Q: What is the starting design, and how does it sit?

A: The target is a ClpX-type zinc-binding domain protein from Rhodobacterales: MFGGPRGTKRDKSANVETLARAHAAEKERDDAKAALEKMKRERDAARDKLAELRPLRCSFCAKTHHEVRKMIAGPSVFICDECVDVCARIVSAEASPALTEED

The binder is a nanobody: QVQLQESGGGLVQAGGSLRLSCAASGRTDGILLSGWFRQAPGKEREFVAAIFVRTGLPNYADSVKGRFTISRDNAKNTVYLQMNSLKPEDTAVYYCAAYSKRSGGSYERYWGQGTQVTVSS

The predicted pose of the binder on its target:
């Protein structure tokens, strides 16, 4: 039994094995890409979680930058807009003895 | 709303000590800062001391630094003023104050009724 000019039986077997290796290589590449993307997502999720657990905090009231409108930085401190407002009221030392809020 | 009740005032000799208490009730979870002001007869109300209730960070008027200590017990919603080495110039009505936020951007200020401290010479 002869395969004629287009190939021998051995040549057809070699072509099938080559295609099978190409499909296996494509699957390995695709599996590696999927694993890489999964690892990237897991890494990014872990980094986001860590940042959420260690947020910038006001040195005066301990509120996070998520809990306030504005955070102002100093050399080794932070102050939020709410603490700026309250501190300004202390500095001006309101003289009125009113028992109710003026503002 | 927040209600404040002072206690611990009285008459004491110069060089003596007193401890004032300010118990907060009502909606106390929004309190950012609590403290003390005082007013002597014929004078303006002046700042004495304040504490950021969540961090415990204290602040004092220069006239009382080293003599007065402000502290808090958050479980009791109470702020204390330990007054040592008292002078006749410390004679005043002492008012507790609290700054509390409900919603929006503004803080509401609340006062107690005051407690008399009299330091005899």
């Amino acid at each position: 039994m002869f395969g004629g000019p287009r190939g021998t039986k051995r040549d057809k077997s070699a072509n099938v094995e080559t295609l099978a290796r190409a499909h296996a290589a494509e699957k390995e590449r695709d599996d590696a890409k999927a694993a890489l993307e999964k690892m990237k997502r897991e890494r990014d999720a872990a980094r986001d979680k860590l940042a959420e657990l260690r947020p910038l905090r006001c040195s005066f009231c301990a509120k996070t930058h998520h809990e306030v409108r504005k955070m102002i930085a100093g050399p080794s401190v932070f102050i939020c807009d709410e603490c700026v407002d309250v501190c300004a009221r202390i500095v001006s030392a309101e003289a009125s003895p009113a028992l109710t809020e003026e503002d | 709303q927040v209600q404040l009740q002072e206690s611990g005032g009285g008459l004491v000799q110069a060089g003596g000590s007193l401890r004032l208490s300010c118990a907060a009730s009502g909606r106390t979870d929004g309190i950012l800062l609590s403290g003390w002001f005082r007013q002597a007869p014929g004078k303006e109300r002046e700042f004495v001391a304040a504490i950021f209730v969540r961090t415990g960070l204290p602040n004092y008027a220069d006239s009382v630094k080293g003599r007065f200590t402000i502290s808090r017990d958050n479980a009791k919603n109470t702020v204390y003023l330990q007054m040592n080495s008292l002078k006749p110039e410390d004679t005043a009505v002492y008012y507790c104050a609290a700054y509390s936020k409900r919603s929006g951007g503004s803080y509401e200020r609340y006062w107690g009724q005051g407690t008399q401290v009299t330091v005899s010479s």

All structures and binding outcomes here are computed, not measured. Numbering is sequential along each chain, not by antibody convention. The binder's CDR2 covers the target's F60–A62 loop, while CDR1 and CDR3 meet the helix carrying E82, V86, R89 and I90.

Q: Binder T55 hydrogen-bonds to the backbone of target F60, and binder K101 forms a salt bridge with target E82. Is T55L+K101R positive, negative or null for affinity?

A: Negative, the prediction says, with no reliable pose. Leucine lacks threonine's hydrogen-bonding hydroxyl, which may matter, though arginine could also fit poorly.

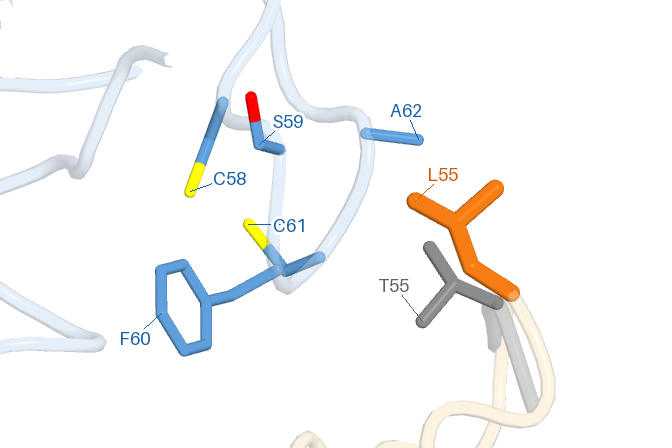
T55L beside target F60, C61 and A62, with the old side chain gray, the new orange and the target blue. Throughout, dashed lines are the polar contacts of just the one model drawn; the text goes by what most predictions agree on, which may be fewer bonds.

Q: Binder F52 rests on target F60 and C83, and binder E108 on target E101. Does F52L+E108Y strengthen or weaken the complex?

A: It is predicted to weaken it, leaving the placement uncertain. Leucine may cover that hydrophobic patch less well than a ring.

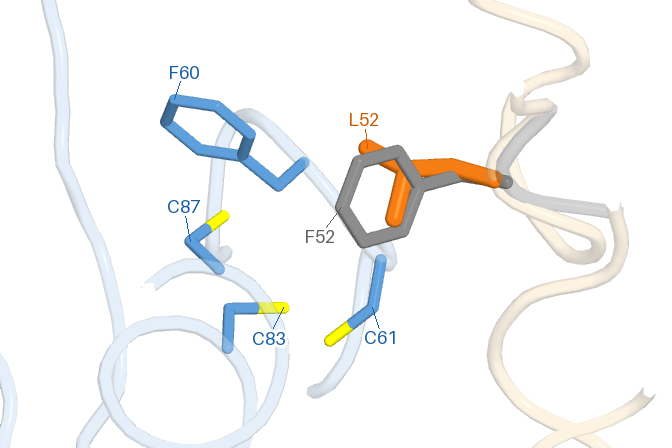
F52L, overlaid on the earlier pose, near target F60 and C83.

Q: Binder L32 touches target C61 and V86, binder L57 touches target F60, and binder Y107 hydrogen-bonds to target E82. How does L32G+L57F+Y107H rate?

A: Harmful, by prediction. No dependable pose emerges, and the mutations cannot be blamed separately.

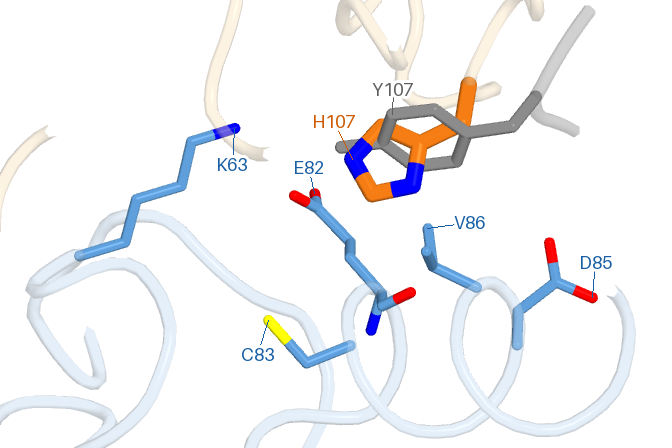
Y107H near target E82, D85 and V86.

Q: Binder L33 lies against target V86 and I90. Does L33I+F52L improve binding?

A: No, predicted binding is worse and the pose unresolved. Losing the ring is again a suspect, as is isoleucine's different branching.

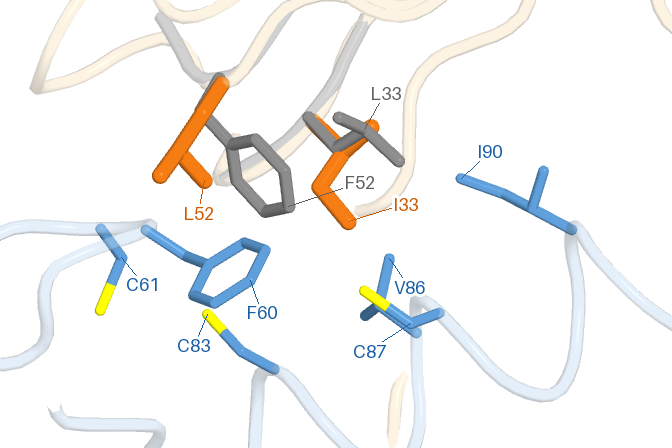
L33I+F52L, overlaid on the earlier pose, near target F60, V86 and I90.

Q: Binder R54 sits near the like-charged target R57, and binder Y107 lies on target E82 and V86. What is the effect of R54K+Y107I on affinity?

A: Positive in the model, making this the incumbent. The pose shifts, and binder L32 loosens from target V86. K54, still positive, now grazes target C61 and A62. I107 packs against target D85, V86 and R89, and its backbone hydrogen-bonds to R89. Closer seating on the helix or less repulsion could explain the gain.

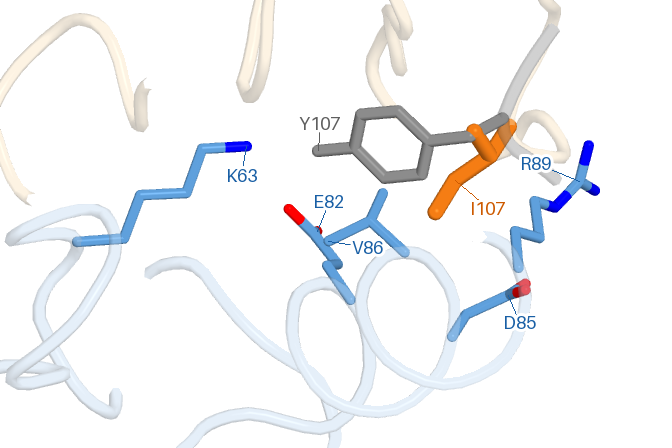
Y107I near target D85, V86 and R89.

Q: Binder F52 now also reaches target V86, and K101 keeps its salt bridge. Is the complex stronger or weaker with F52L+K101R?

A: Predicted to be far weaker, without a trustworthy pose. Both mutations appeared in earlier losses, neither alone.

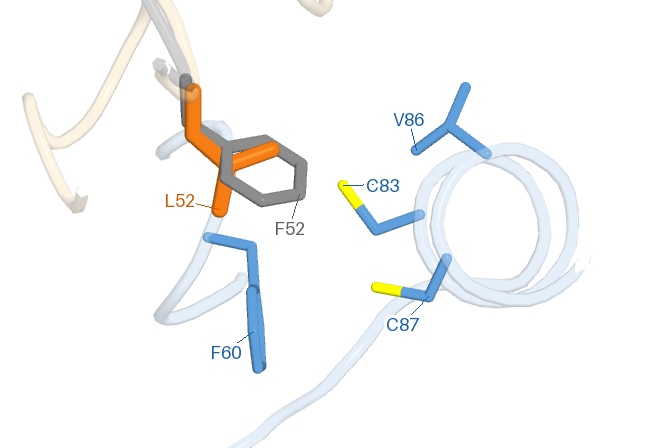
F52L, overlaid on the earlier pose, near target F60, C83 and V86.

Q: Binder L33 still meets target V86 and I90, and binder L57 target F60. How would you rate L33Y+L57G?

A: Very harmful to predicted binding, with no settled placement. Tyrosine may crowd the helix, while glycine leaves no side chain to cover F60.

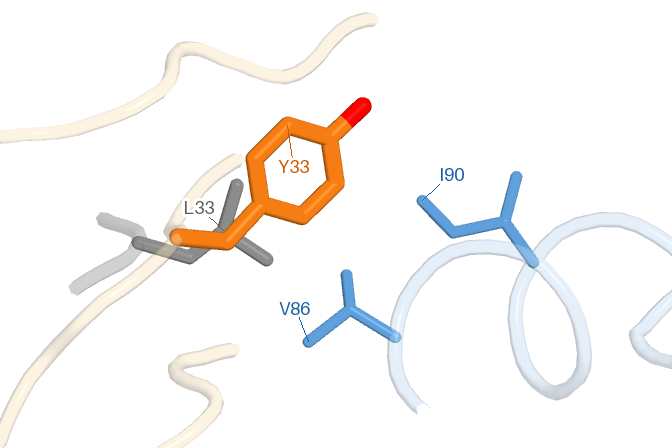
L33Y beside target V86 and I90.

Q: Binder L32 now only brushes target C61, K63, E82 and V86. Does L32Y+F52L bind better?

A: No, it is expected to bind far worse, and the pose is unclear. Every design carrying F52L has lost, suggesting this site needs an aromatic ring.

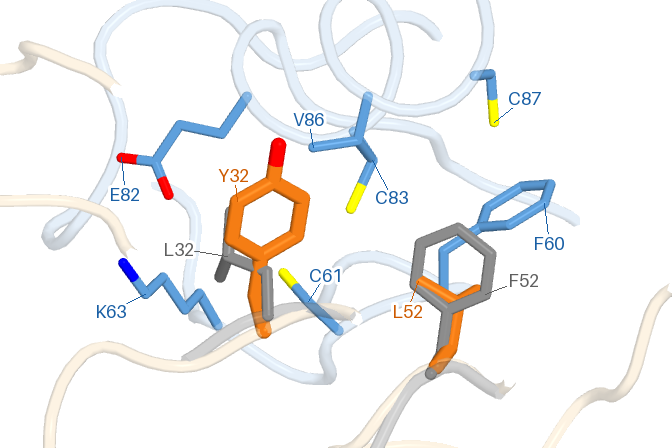
L32Y+F52L, overlaid on the earlier pose, near target F60, C61 and V86.

Q: Binder G104 and G105, in CDR3, make no lasting contact. Is L32Y+G104N+G105D positive, negative or null?

A: Strongly negative as modelled, with no convincing pose. Tyrosine may not fit, or the loop may need glycine's flexibility.

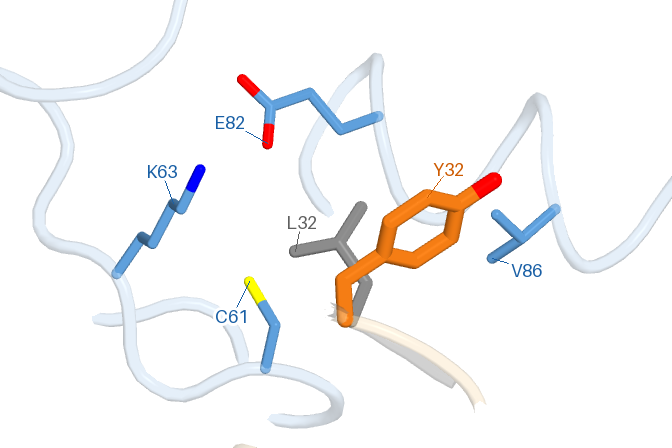
L32Y, overlaid on the earlier pose, near target C61, K63, E82 and V86.

Q: Binder Y99 leans on target R89, while binder E108 and R109 have no steady partner. Does Y99F+E108K+R109S strengthen or weaken the complex?

A: Neither, by prediction, so the incumbent stays. F99 meets target V86 and R89, while K108 and S109 only skim the target's tail. The tyrosine hydroxyl seems dispensable.

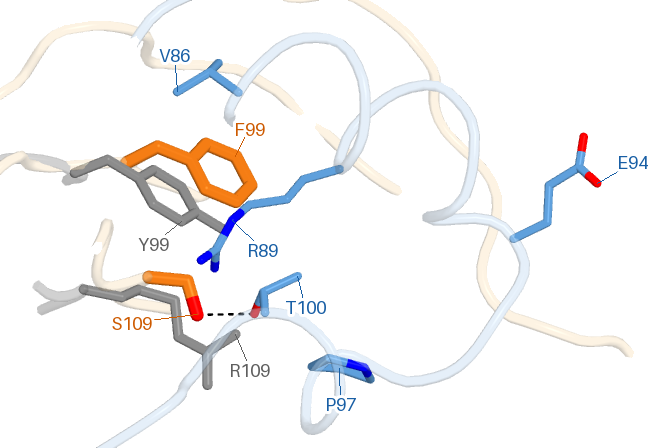
Y99F and R109S with target V86, R89 and T100.

Q: Binder F52 covers target F60, C83 and V86, and binder R109 remains free. How does F52W+R109S rate?

A: Beneficial in the prediction, and it becomes the incumbent. W52 additionally reaches target C87. Binder L32 regains target V86, the backbone of binder F47 hydrogen-bonds to target E94, and binder W111 meets target A93. S109 makes no steady contact, so the larger ring filling the hydrophobic patch is the likelier cause, though it is not isolated.

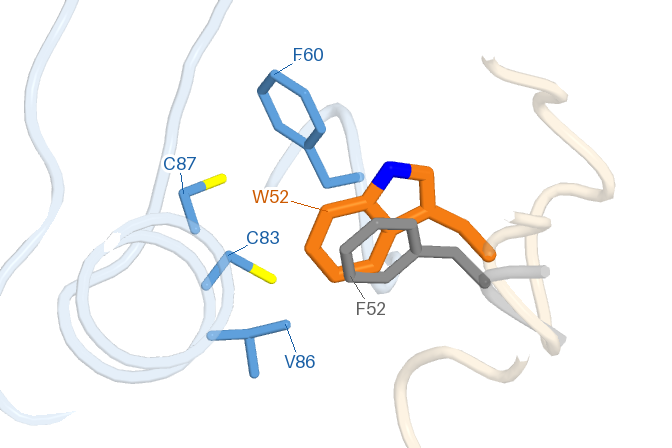
F52W against target F60, C83, V86 and C87.

Q: Binder L33 contacts target V86 and I90, binder Y99 contacts those and R89, and binder R102 has no steady partner. Does L33A+Y99F+R102L help?

A: Yes, predicted binding rises, giving a new incumbent. A33 just grazes V86, F99 keeps tyrosine's partners, and L102 stays free. Binder W52 trades target C83 for C61. Alanine might give the tryptophan room, but the contacts do not clearly explain the gain.

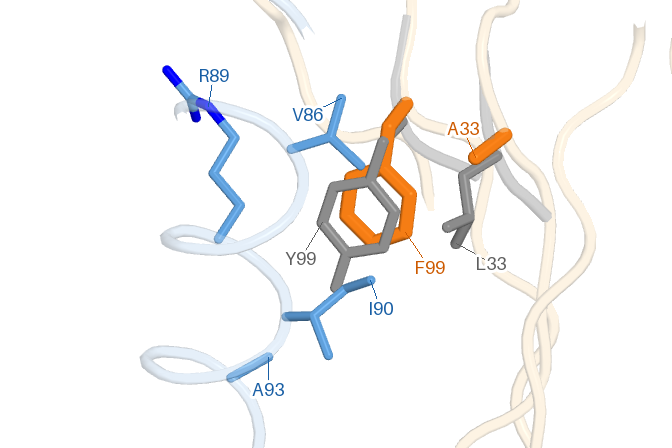
L33A and Y99F near target V86, R89 and I90.

Q: Binder S34, in CDR1, has no stable contact, and binder E108 brushes target R89. What does S34D+E108K do to affinity?

A: The computed effect is about null, and neither mutation is kept. D34 stays unengaged. K108 meets target E102, apparently to little benefit.

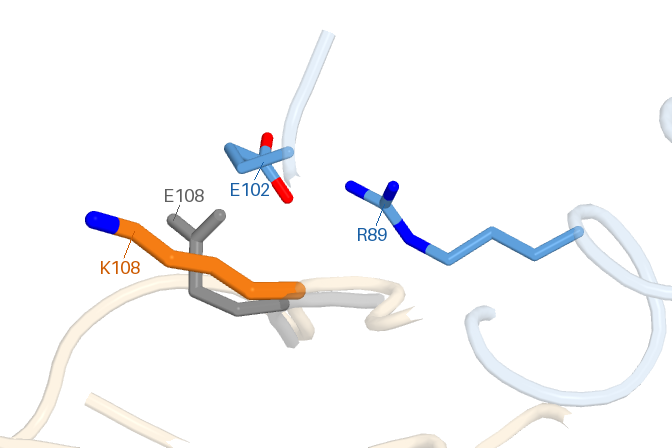
E108K with target R89 and E102.

Q: Binder A50 grazes target I90, binder L57 rests on target F60, and binder I107 lies along the helix from E82 to R89. Stronger or weaker with A50D+L57Y+I107W?

A: Much weaker in the model, with no credible pose. Aspartate puts charge beside a hydrophobic residue, and either new ring could fit badly.

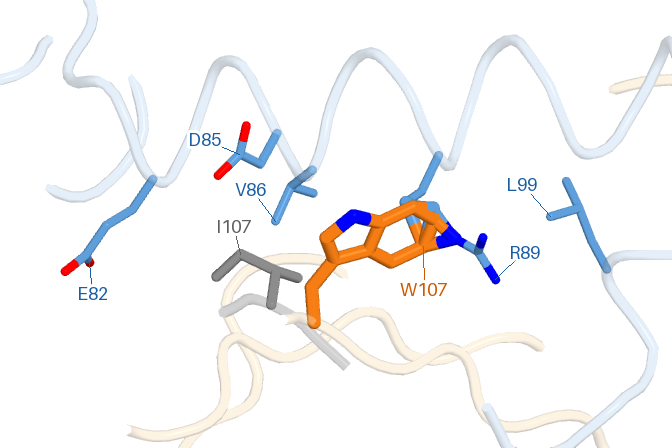
I107W near target E82, D85, V86 and R89.

Q: Binder G104 is unengaged, and binder E108 still brushes target R89. How does G104S+E108K rate?

A: Neutral for predicted binding, so the incumbent holds. S104 stays free, K108 skims R89, and binder K101 nears the like-charged target K63. Both mutated positions look peripheral.

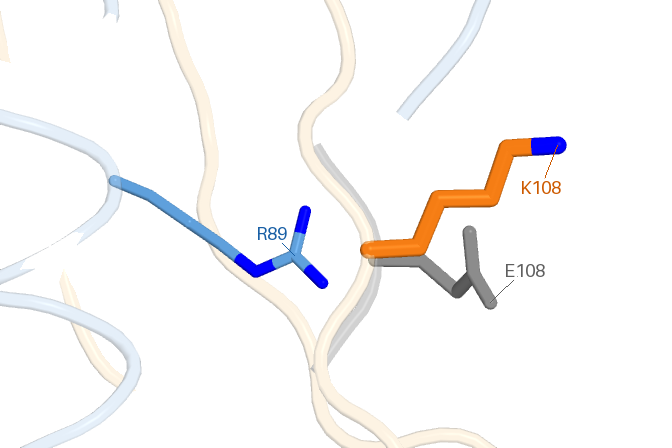
E108K beside target R89.

Q: Binder W52 spans target F60, C61, V86 and C87, with binder L57 also on F60. Does W52F+L57M bind better?

A: No, predicted binding falls. M57 keeps F60, while F52 regains C83 but loses C61 and C87. That fits a preference for the larger ring, although methionine may contribute.

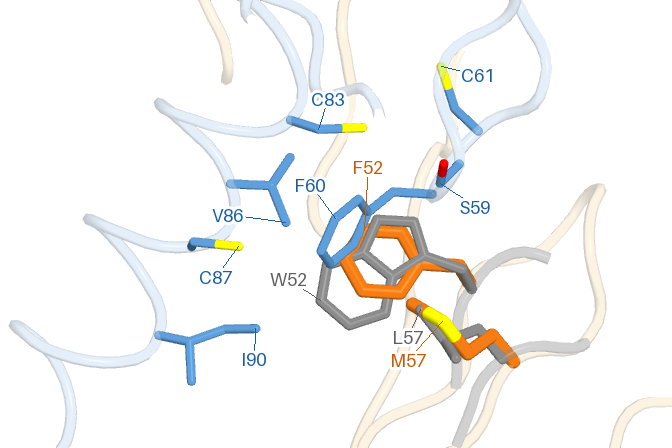
W52F+L57M near target F60, C61, C83 and C87.

Q: Which design is best overall?

A: The one carrying L33A+F52W+R54K+Y99F+R102L+Y107I+R109S. It is predicted to bind far better than the start, with moderate confidence in its interface: QVQLQESGGGLVQAGGSLRLSCAASGRTDGILASGWFRQAPGKEREFVAAIWVKTGLPNYADSVKGRFTISRDNAKNTVYLQMNSLKPEDTAVYYCAAFSKLSGGSIESYWGQGTQVTVSS

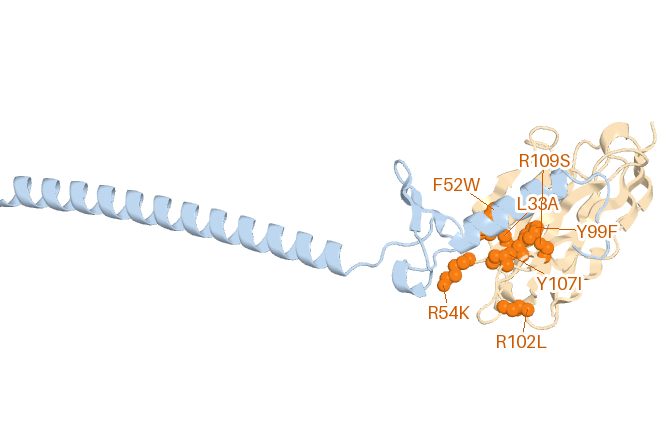
The final complex, target pale blue and binder pale orange, with mutated side chains as orange spheres.

Q: What does this target want from a binder?

A: The predictions favor hydrophobic cover of target F60, V86 and I90. On the binder, that means tryptophan at 52, leucine at 32 and 57, and an aromatic at 99, with alanine sufficing at 33. Isoleucine at 107 suits the helix, where its backbone bonds to target D85 and R89. The best design keeps T55's hydrogen bond to the target loop and K101's salt bridge to target E82, while framework F37, R45, F47 and W111 cover the stretch from target I90 to L99.

They disfavor designs with leucine at binder 52, tyrosine at 32 or 33, replacements at 57, aspartate at 50 or tryptophan at 107, and show little gain from reversing the charge at 108. Since mutations always came in groups, each single-position preference remains an inference.